# A helical minibinder against an ISL3 family transposase

The target is an ISL3 family transposase from Ligilactobacillus murinus, possibly a single domain of it.

Target sequence: MTSLNYTTNIIDSTVKSCLNYHDPHLIFDDEPYKDTLRGTKYLLFPATVYFLPQELADFRCYNCGFISFYRNGFTPMHLIKVPSVNSTYQTAIAARSARIRCRNCNSTQKAFS

Starting binder, 69 residues: QSEERAIKILLSFFRILIEDGLFTRKNEKIFDRFVEFLKKNGFEQFRAPLDDLEREIRKALEDEEEDEQ

The two are predicted to dock like this:
Amino acid sequence: MTSLNYTTNIIDSTVKSCLNYHDPHLIFDDEPYKDTLRGTKYLLFPATVYFLPQELADFRCYNCGFISFYRNGFTPMHLIKVPSVNSTYQTAIAARSARIRCRNCNSTQKAFS
Amino acid sequence: QSEERAIKILLSFFRILIEDGLFTRKNEKIFDRFVEFLKKNGFEQFRAPLDDLEREIRKALEDEEEDEQ
Repeated sequence: MTSLNYTTNIIDSTVKSCLNYHDPHLIFDDEPYKDTLRGTKYLLFPATVYFLPQELADFRCYNCGFISFYRNGFTPMHLIKVPSVNSTYQTAIAARSARIRCRNCNSTQKAFS
Repeated sequence: QSEERAIKILLSFFRILIEDGLFTRKNEKIFDRFVEFLKKNGFEQFRAPLDDLEREIRKALEDEEEDEQ
């Protein structure tokens, strides 16, 4: 499996410290941006959630219990709200999660904490 | 590269906070750690923007106490 938890992690660790969100599965993709969604002003940090290698070694298909998978893209974007650091913007992580597909039953599953 | 991207993420984050008057003392220690990392690891191409940002941070912290209501 590719693109797993990596040593840009000093920089990622600093971003995670600013946001008080310490998920090792998560890697930030791009610069934060402002957006207004349903009247709420957000400061959004685009990120991707991956599987850790050691998790995949022990991972079992939720549907059939099989132990072999291949990569299957990413979920749609979703928001992970974090404590706001100010009164103007709700701070959130705009995340997508890696998906894997069971080689036996073809069901898909996503990475999460 | 992913390291340069991560550096740009943090620069952009701090710049947004400063420009909108949202930088607080909570963020100052983290910014200092980030600057220290860049200097130690040879990312000298970011030195000038960091110096500019440090000056802006000092101003923002001085203004923060007027706006904390």

The site on the target spans a helical face from Thr7 to Cys18, strand residues including Phe28, Leu43 and Phe45, an acidic loop from Asp29 to Pro32, and a loop carrying Val85, Asn86 and Ser87. All structures and binding effects here are model predictions, not experimental findings.

Each variant is compared with the parent sequence, meaning the best design up to that point. The starting binder has no reliable placement on the target.

## The binder's loops and first helix

Swapping Ser2 to Arg, Leu22 to Glu and Lys26 to Arg leaves the binder's predicted hold on the target tighter. A defined pose appears, with Arg2 on the first helix forming a salt bridge to target Asp12 and a hydrogen bond to the backbone of target Phe28. Glu22, in a loop, rests against target Asn86 and hydrogen bonds to the side chain and backbone of target Ser87, which a leucine side chain cannot do. Arg26 on the second helix bonds to the backbone of target Ser17. The three swaps share the credit and are carried forward.

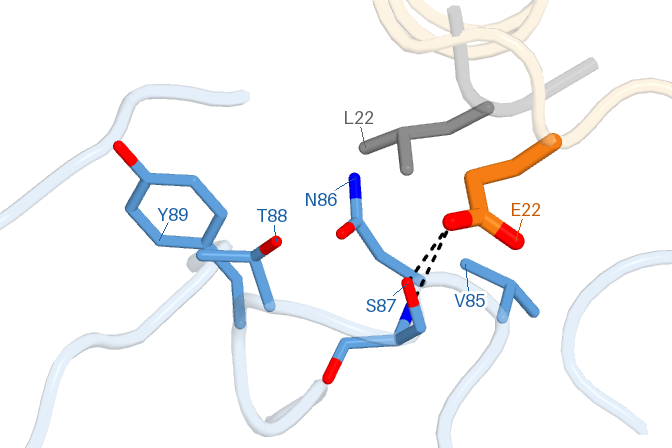
Leu22 to Glu near target Asn86 and Ser87, with the old side chain gray, the new one orange and target residues blue. Here and below, any dashes link polar atoms that lie close in one sampled model; a bond that most other predictions lack is treated as absent in the text.

With Ile16 to Tyr, Arg26 to Thr and Phe43 to Tyr in place, predicted binding falls. In the parent sequence, Ile16 lies against target Pro32 and Leu43, and loop residue Phe43 against target Thr7. The variant has no dependable pose, but tyrosine may crowd position 16, and threonine may be too short to reach target Ser17.

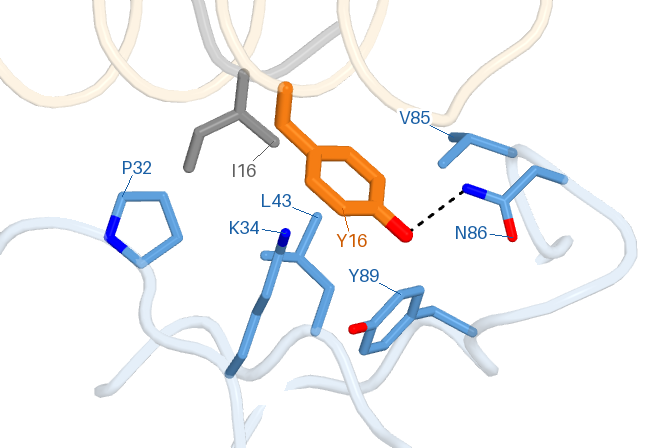
Ile16 to Tyr near target Pro32, Lys34 and Leu43.

The bottom line on Glu22 to Leu with Phe43 to Tyr is poorer modelled binding. The pose is again uncertain. Leucine gives up the carboxylate that bonds to target Ser87, a plausible cause, although the added hydroxyl at position 43 may contribute.

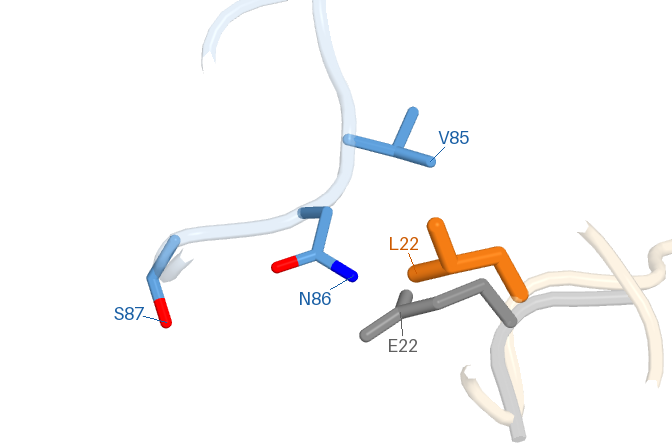
Glu22 to Leu beside target Val85, Asn86 and Ser87.

Glu3 to Gln with Ile16 to Asp amounts to a large predicted setback. Glu3 normally leans on target Thr7 and Ile11, and glutamine keeps its shape while dropping its charge. Aspartate brings a charge to the nonpolar patch at target Pro32 and Leu43, which seems the likelier reason that no clear pose emerges.

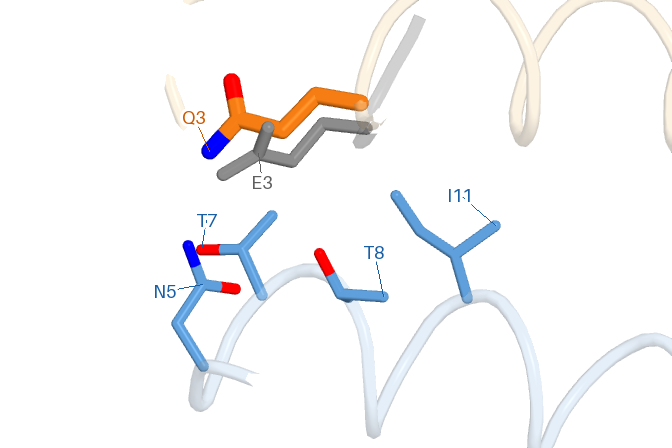
Glu3 to Gln, overlaid on the parent's pose, near target Thr7, Thr8 and Ile11.

The binder with Glu3 to Leu and Glu22 to Lys is predicted to be a far weaker hit than the parent sequence. It cannot be placed reliably. Lysine cannot accept hydrogen bonds from target Ser87 as glutamate can, and leucine removes a polar group near target Thr7. Either loss could matter.

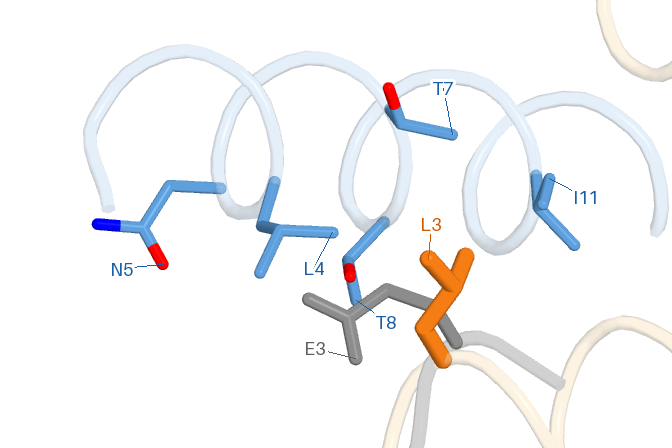
Glu3 to Leu near target Thr7, Thr8 and Ile11.

## The nonpolar faces of the helices

For Phe13 to Asp, Phe37 to Leu and Asn41 to His, the computed consequence is a large loss in complex formation. In the parent sequence, Phe13 on the first helix sits among target Cys18, Phe45 and Val85. On the second helix, Phe37 covers target Thr7, Ile10 and Ile11, while Asn41 only grazes that threonine. The cost of burying aspartate at position 13 may explain why the pose becomes undefined.

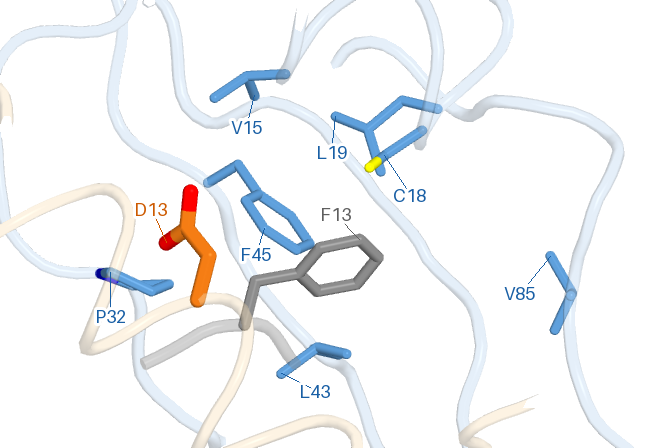
Phe13 to Asp among target Cys18, Leu43, Phe45 and Val85.

Swapping Ile16 to Phe and Phe43 to Leu leaves the modelled hold far looser. No trustworthy pose remains, although both positions stay hydrophobic. This suggests that shape matters, whether against target Pro32 and Leu43 or against target Thr7.

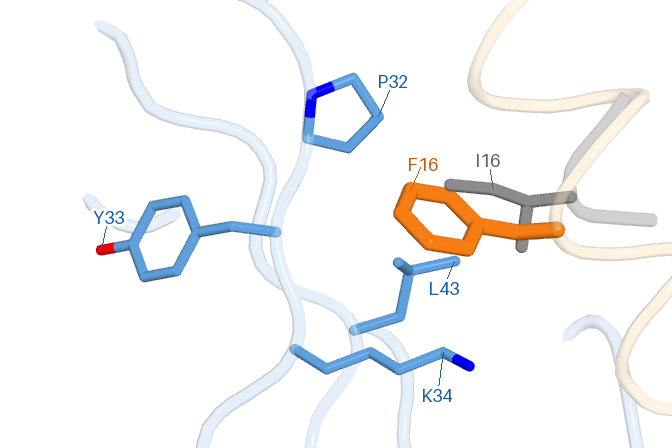
Ile16 to Phe near target Pro32, Tyr33 and Leu43.

With Ile9 to Lys, Ser12 to Asn and Phe37 to Gln in place, expected binding falls. In the parent sequence, Ile9 on the first helix meets target Phe28, Asp30 and Glu31, and Ser12 also touches that glutamate. Lysine might seem suited to this acidic loop, yet the placement becomes uncertain. Lost nonpolar contact at position 9 or 37 may outweigh any charge attraction.

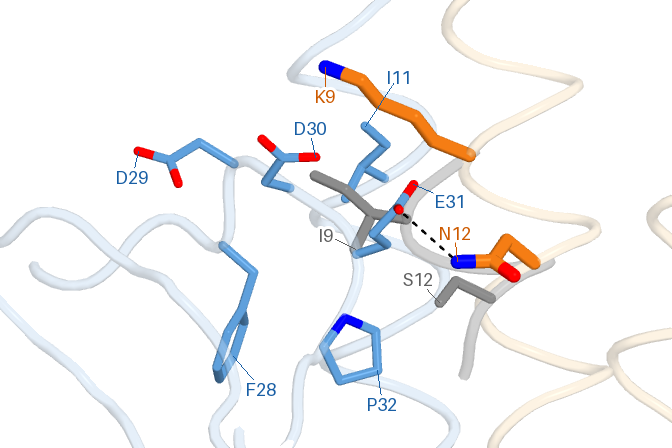
Ile9 to Lys and Ser12 to Asn beside target Phe28, Asp30 and Glu31.

The verdict on Phe13 to Ile with Leu17 to Thr is much poorer predicted binding. Both original residues contact target Val85 from the first helix. Their smaller replacements may leave this hydrophobic patch underfilled, though there is no firm pose to confirm it.

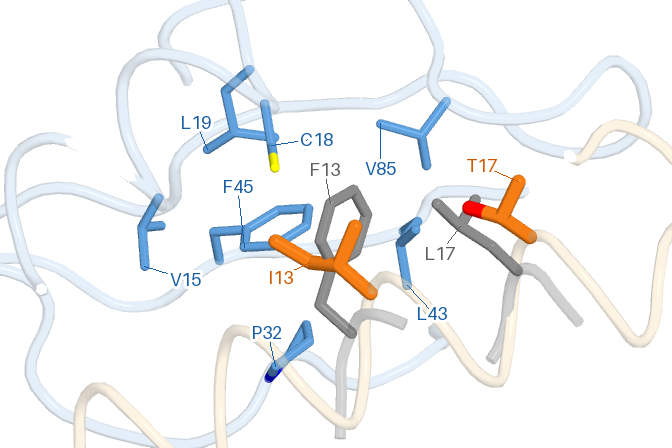
Phe13 to Ile and Leu17 to Thr near target Cys18, Phe45 and Val85.

Taken together, Phe14 to Asn, Leu17 to Ala and Phe37 to Tyr are a large computed setback. The swaps remove a first-helix ring from target Cys18, shorten the side chain facing target Val85 and add a hydroxyl near target Ile10 and Ile11. The binder has no settled position, plausibly because so much nonpolar surface is gone.

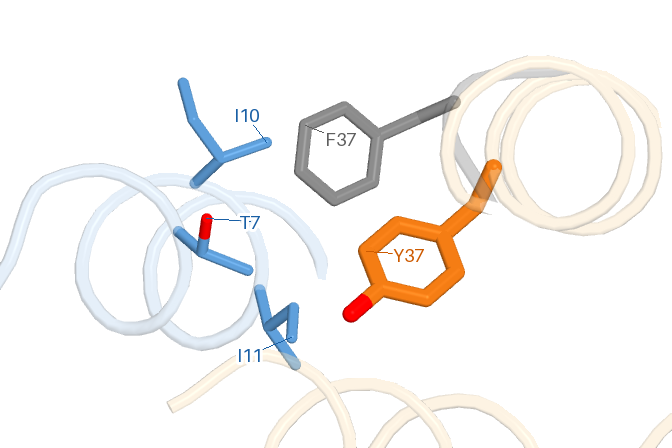
Phe37 to Tyr, overlaid on the parent's pose, near target Thr7, Ile10 and Ile11.

The binder with Glu22 to Tyr, Phe34 to Tyr and Phe43 to Gln is modelled as a weaker hit. In the parent sequence, Phe34 on the second helix rests on target Ile11 and Thr14. The variant makes this contact and the one at target Thr7 more polar, and removes the carboxylate facing target Ser87. Its uncertain pose cannot separate these effects, and the parent sequence is still the first variant.

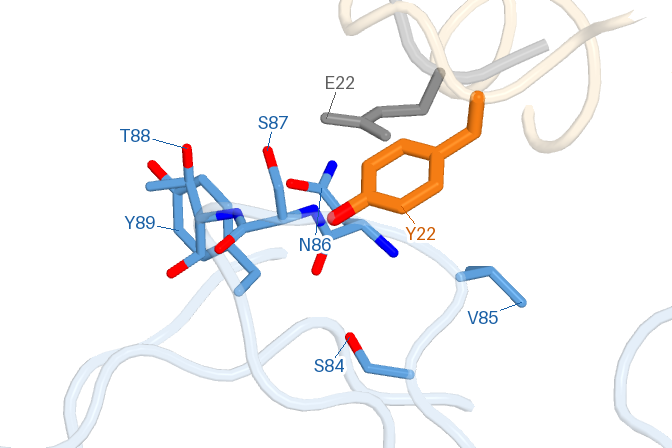
Glu22 to Tyr, overlaid on the parent's pose, near target Asn86, Ser87 and Tyr89.

## The interface edges and the surface around target Ile11

For Lys8 to Arg with Asn27 to His, the predicted consequence is a gain in complex formation. Position 8 on the first helix only brushes target Glu31 before and after, and position 27 on the second makes no lasting contact, so their own contacts do not explain the gain. Elsewhere, binder Glu3 gains a hydrogen bond to target Thr8, and binder Phe13 reaches target Leu19 and Leu43. Binder Arg2 loses its bonds to target Asp12 and Phe28. Both swaps join the parent sequence.

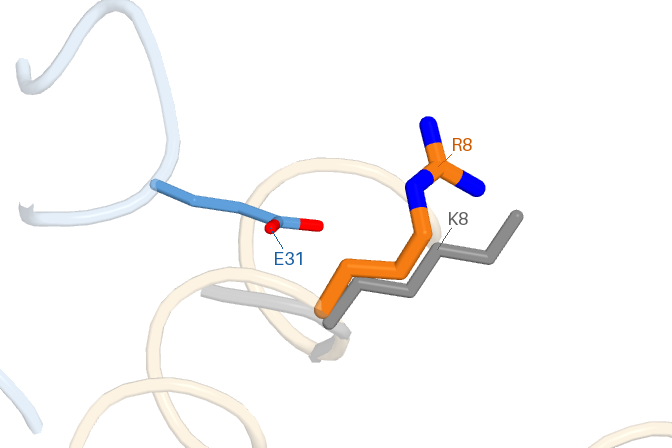
Lys8 to Arg beside target Glu31.

Swapping Leu38 to Val alone leaves the predicted hold looser. Leucine on the second helix just reaches target Ile11, and the shorter valine does not. Binder Glu3 also loses its contacts with target Thr8 and Ile11, although Arg2 regains its salt bridge and Ser12 meets target Pro32. Valine's lower helix propensity or altered packing within the binder may be responsible. Leu38 stays.

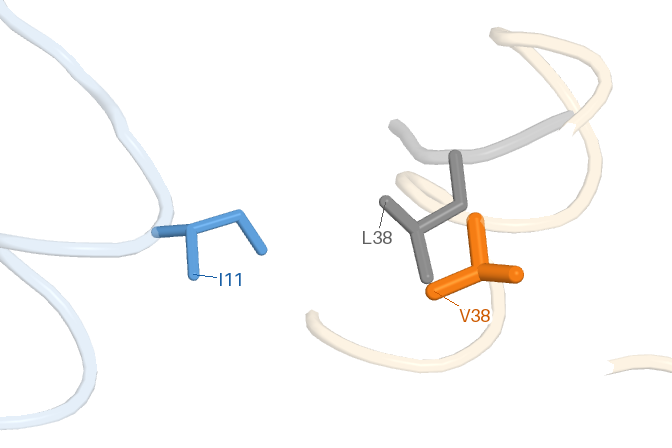
Leu38 to Val near target Ile11.

With Arg5 to Gln and Ala6 to Val in place, modelled binding falls. On the first helix, Arg5 lies against target Asp29, whereas glutamine hydrogen bonds to that residue's backbone. Valine keeps alanine's contact with target Ile11 and adds target Asp12. Binder Arg2 recovers both its bonds, while Phe13 loses target Leu19. The contacts give no clear explanation, though removing a positive charge beside the acidic loop or adding a beta-branched residue to a helix could be costly. Neither swap is kept.

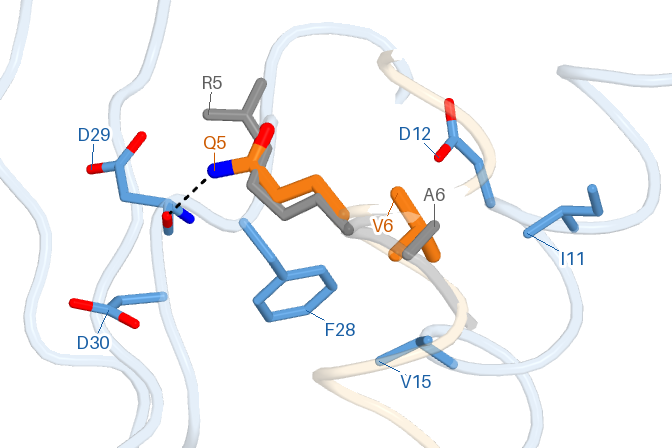
Arg5 to Gln and Ala6 to Val near target Ile11, Asp12 and Asp29.

The bottom line on Ile9 to Met, Ile16 to Leu and Glu22 to Asp is much poorer expected binding. These conservative swaps leave no credible pose. Aspartate may fall short of target Ser87, and the reshaped nonpolar side chains may fit less well where Ile9 meets target Phe28 and Asp30 and Ile16 meets target Leu43.

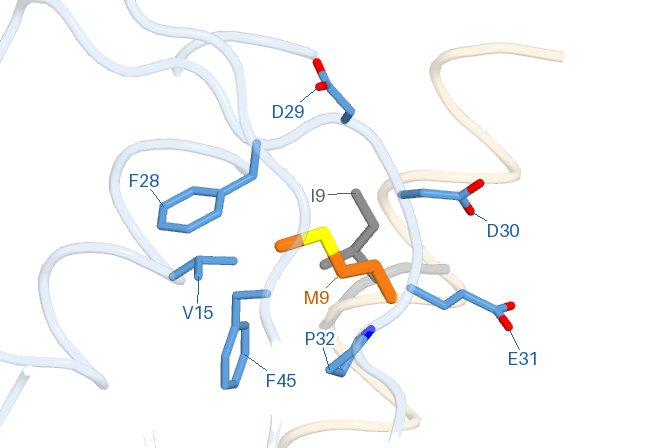
Ile9 to Met near target Phe28, Asp30 and Phe45.

Arg2 to Leu, Glu22 to Ala and Glu36 to Arg add up to a large predicted setback. Alanine still touches target Asn86 but loses the hydrogen bonds to target Ser87, a likely contributor. Leu2 only skims target Leu4 and Thr8, where arginine rests against that threonine, and position 36 on the second helix has no steady contact either way. Binder Glu3 also loses target Ile11, and Phe13 loses target Leu43. The parent sequence stands.

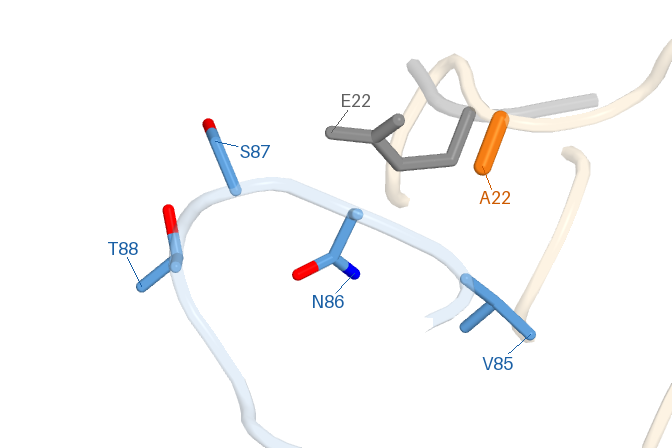
Glu22 to Ala beside target Asn86 and Ser87.

The binder with Ala6 to Leu is predicted to be a far stronger hit than the parent sequence. Alanine touches only target Ile11, while leucine extends to target Asp12 and Phe28. The gain comes despite binder Leu10 losing target Thr14 and Phe13 losing target Leu19. Leucine probably succeeds by filling the space toward target Phe28, which valine does not reach, while also suiting a helix. This isolated swap earns the credit and is kept.

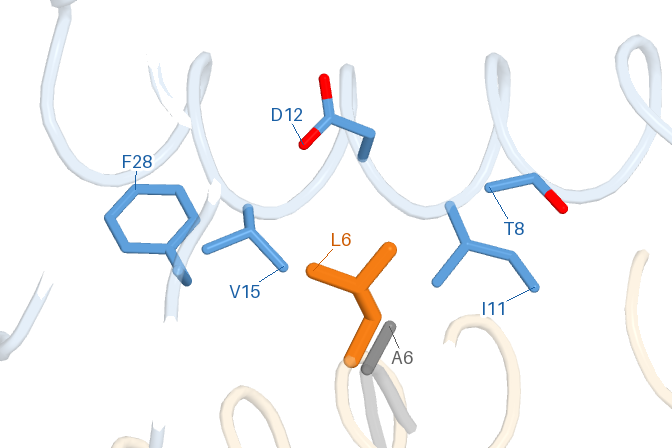
Ala6 to Leu among target Ile11, Asp12 and Phe28.

## The assembled interface

The best design carries Arg2, Leu6, Arg8, Glu22, Arg26 and His27. Its interface is confidently modelled, and its predicted binding is far better than that of the starting binder.

Final sequence: QREERLIRILLSFFRILIEDGEFTRRHEKIFDRFVEFLKKNGFEQFRAPLDDLEREIRKALEDEEEDEQ

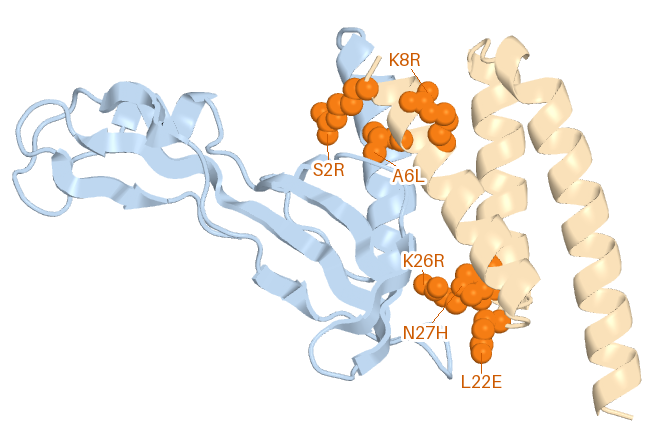
The final complex, with the target pale blue, the binder pale orange and side chains that differ from the start as orange spheres.

The predictions favor a closely fitted hydrophobic face on the binder's first helix. The clearest evidence is for Leu6, spanning target Ile11 and Phe28. Binder Ile9, Phe13, Phe14, Ile16 and Leu17 continue that face over target Cys18, Leu43, Phe45 and Val85, while binder Phe34, Phe37 and Phe43 cover the target helix from Thr7 to Thr14. At binder position 38, leucine is preferred to valine.

Around this face, the predictions favor glutamate at binder position 22, bonding to target Ser87. Every variant that replaces it fares worse, though always alongside other swaps. The final model also pairs binder Arg2 with target Asp12, and the untested binder Asp20 with target Lys34 and Asn86. With the caution that most swaps come in groups, the predictions argue against charged or polar residues on the hydrophobic face, shrinking its aromatic residues, reshaping Ile16, and shortening or removing the side chain of Glu22.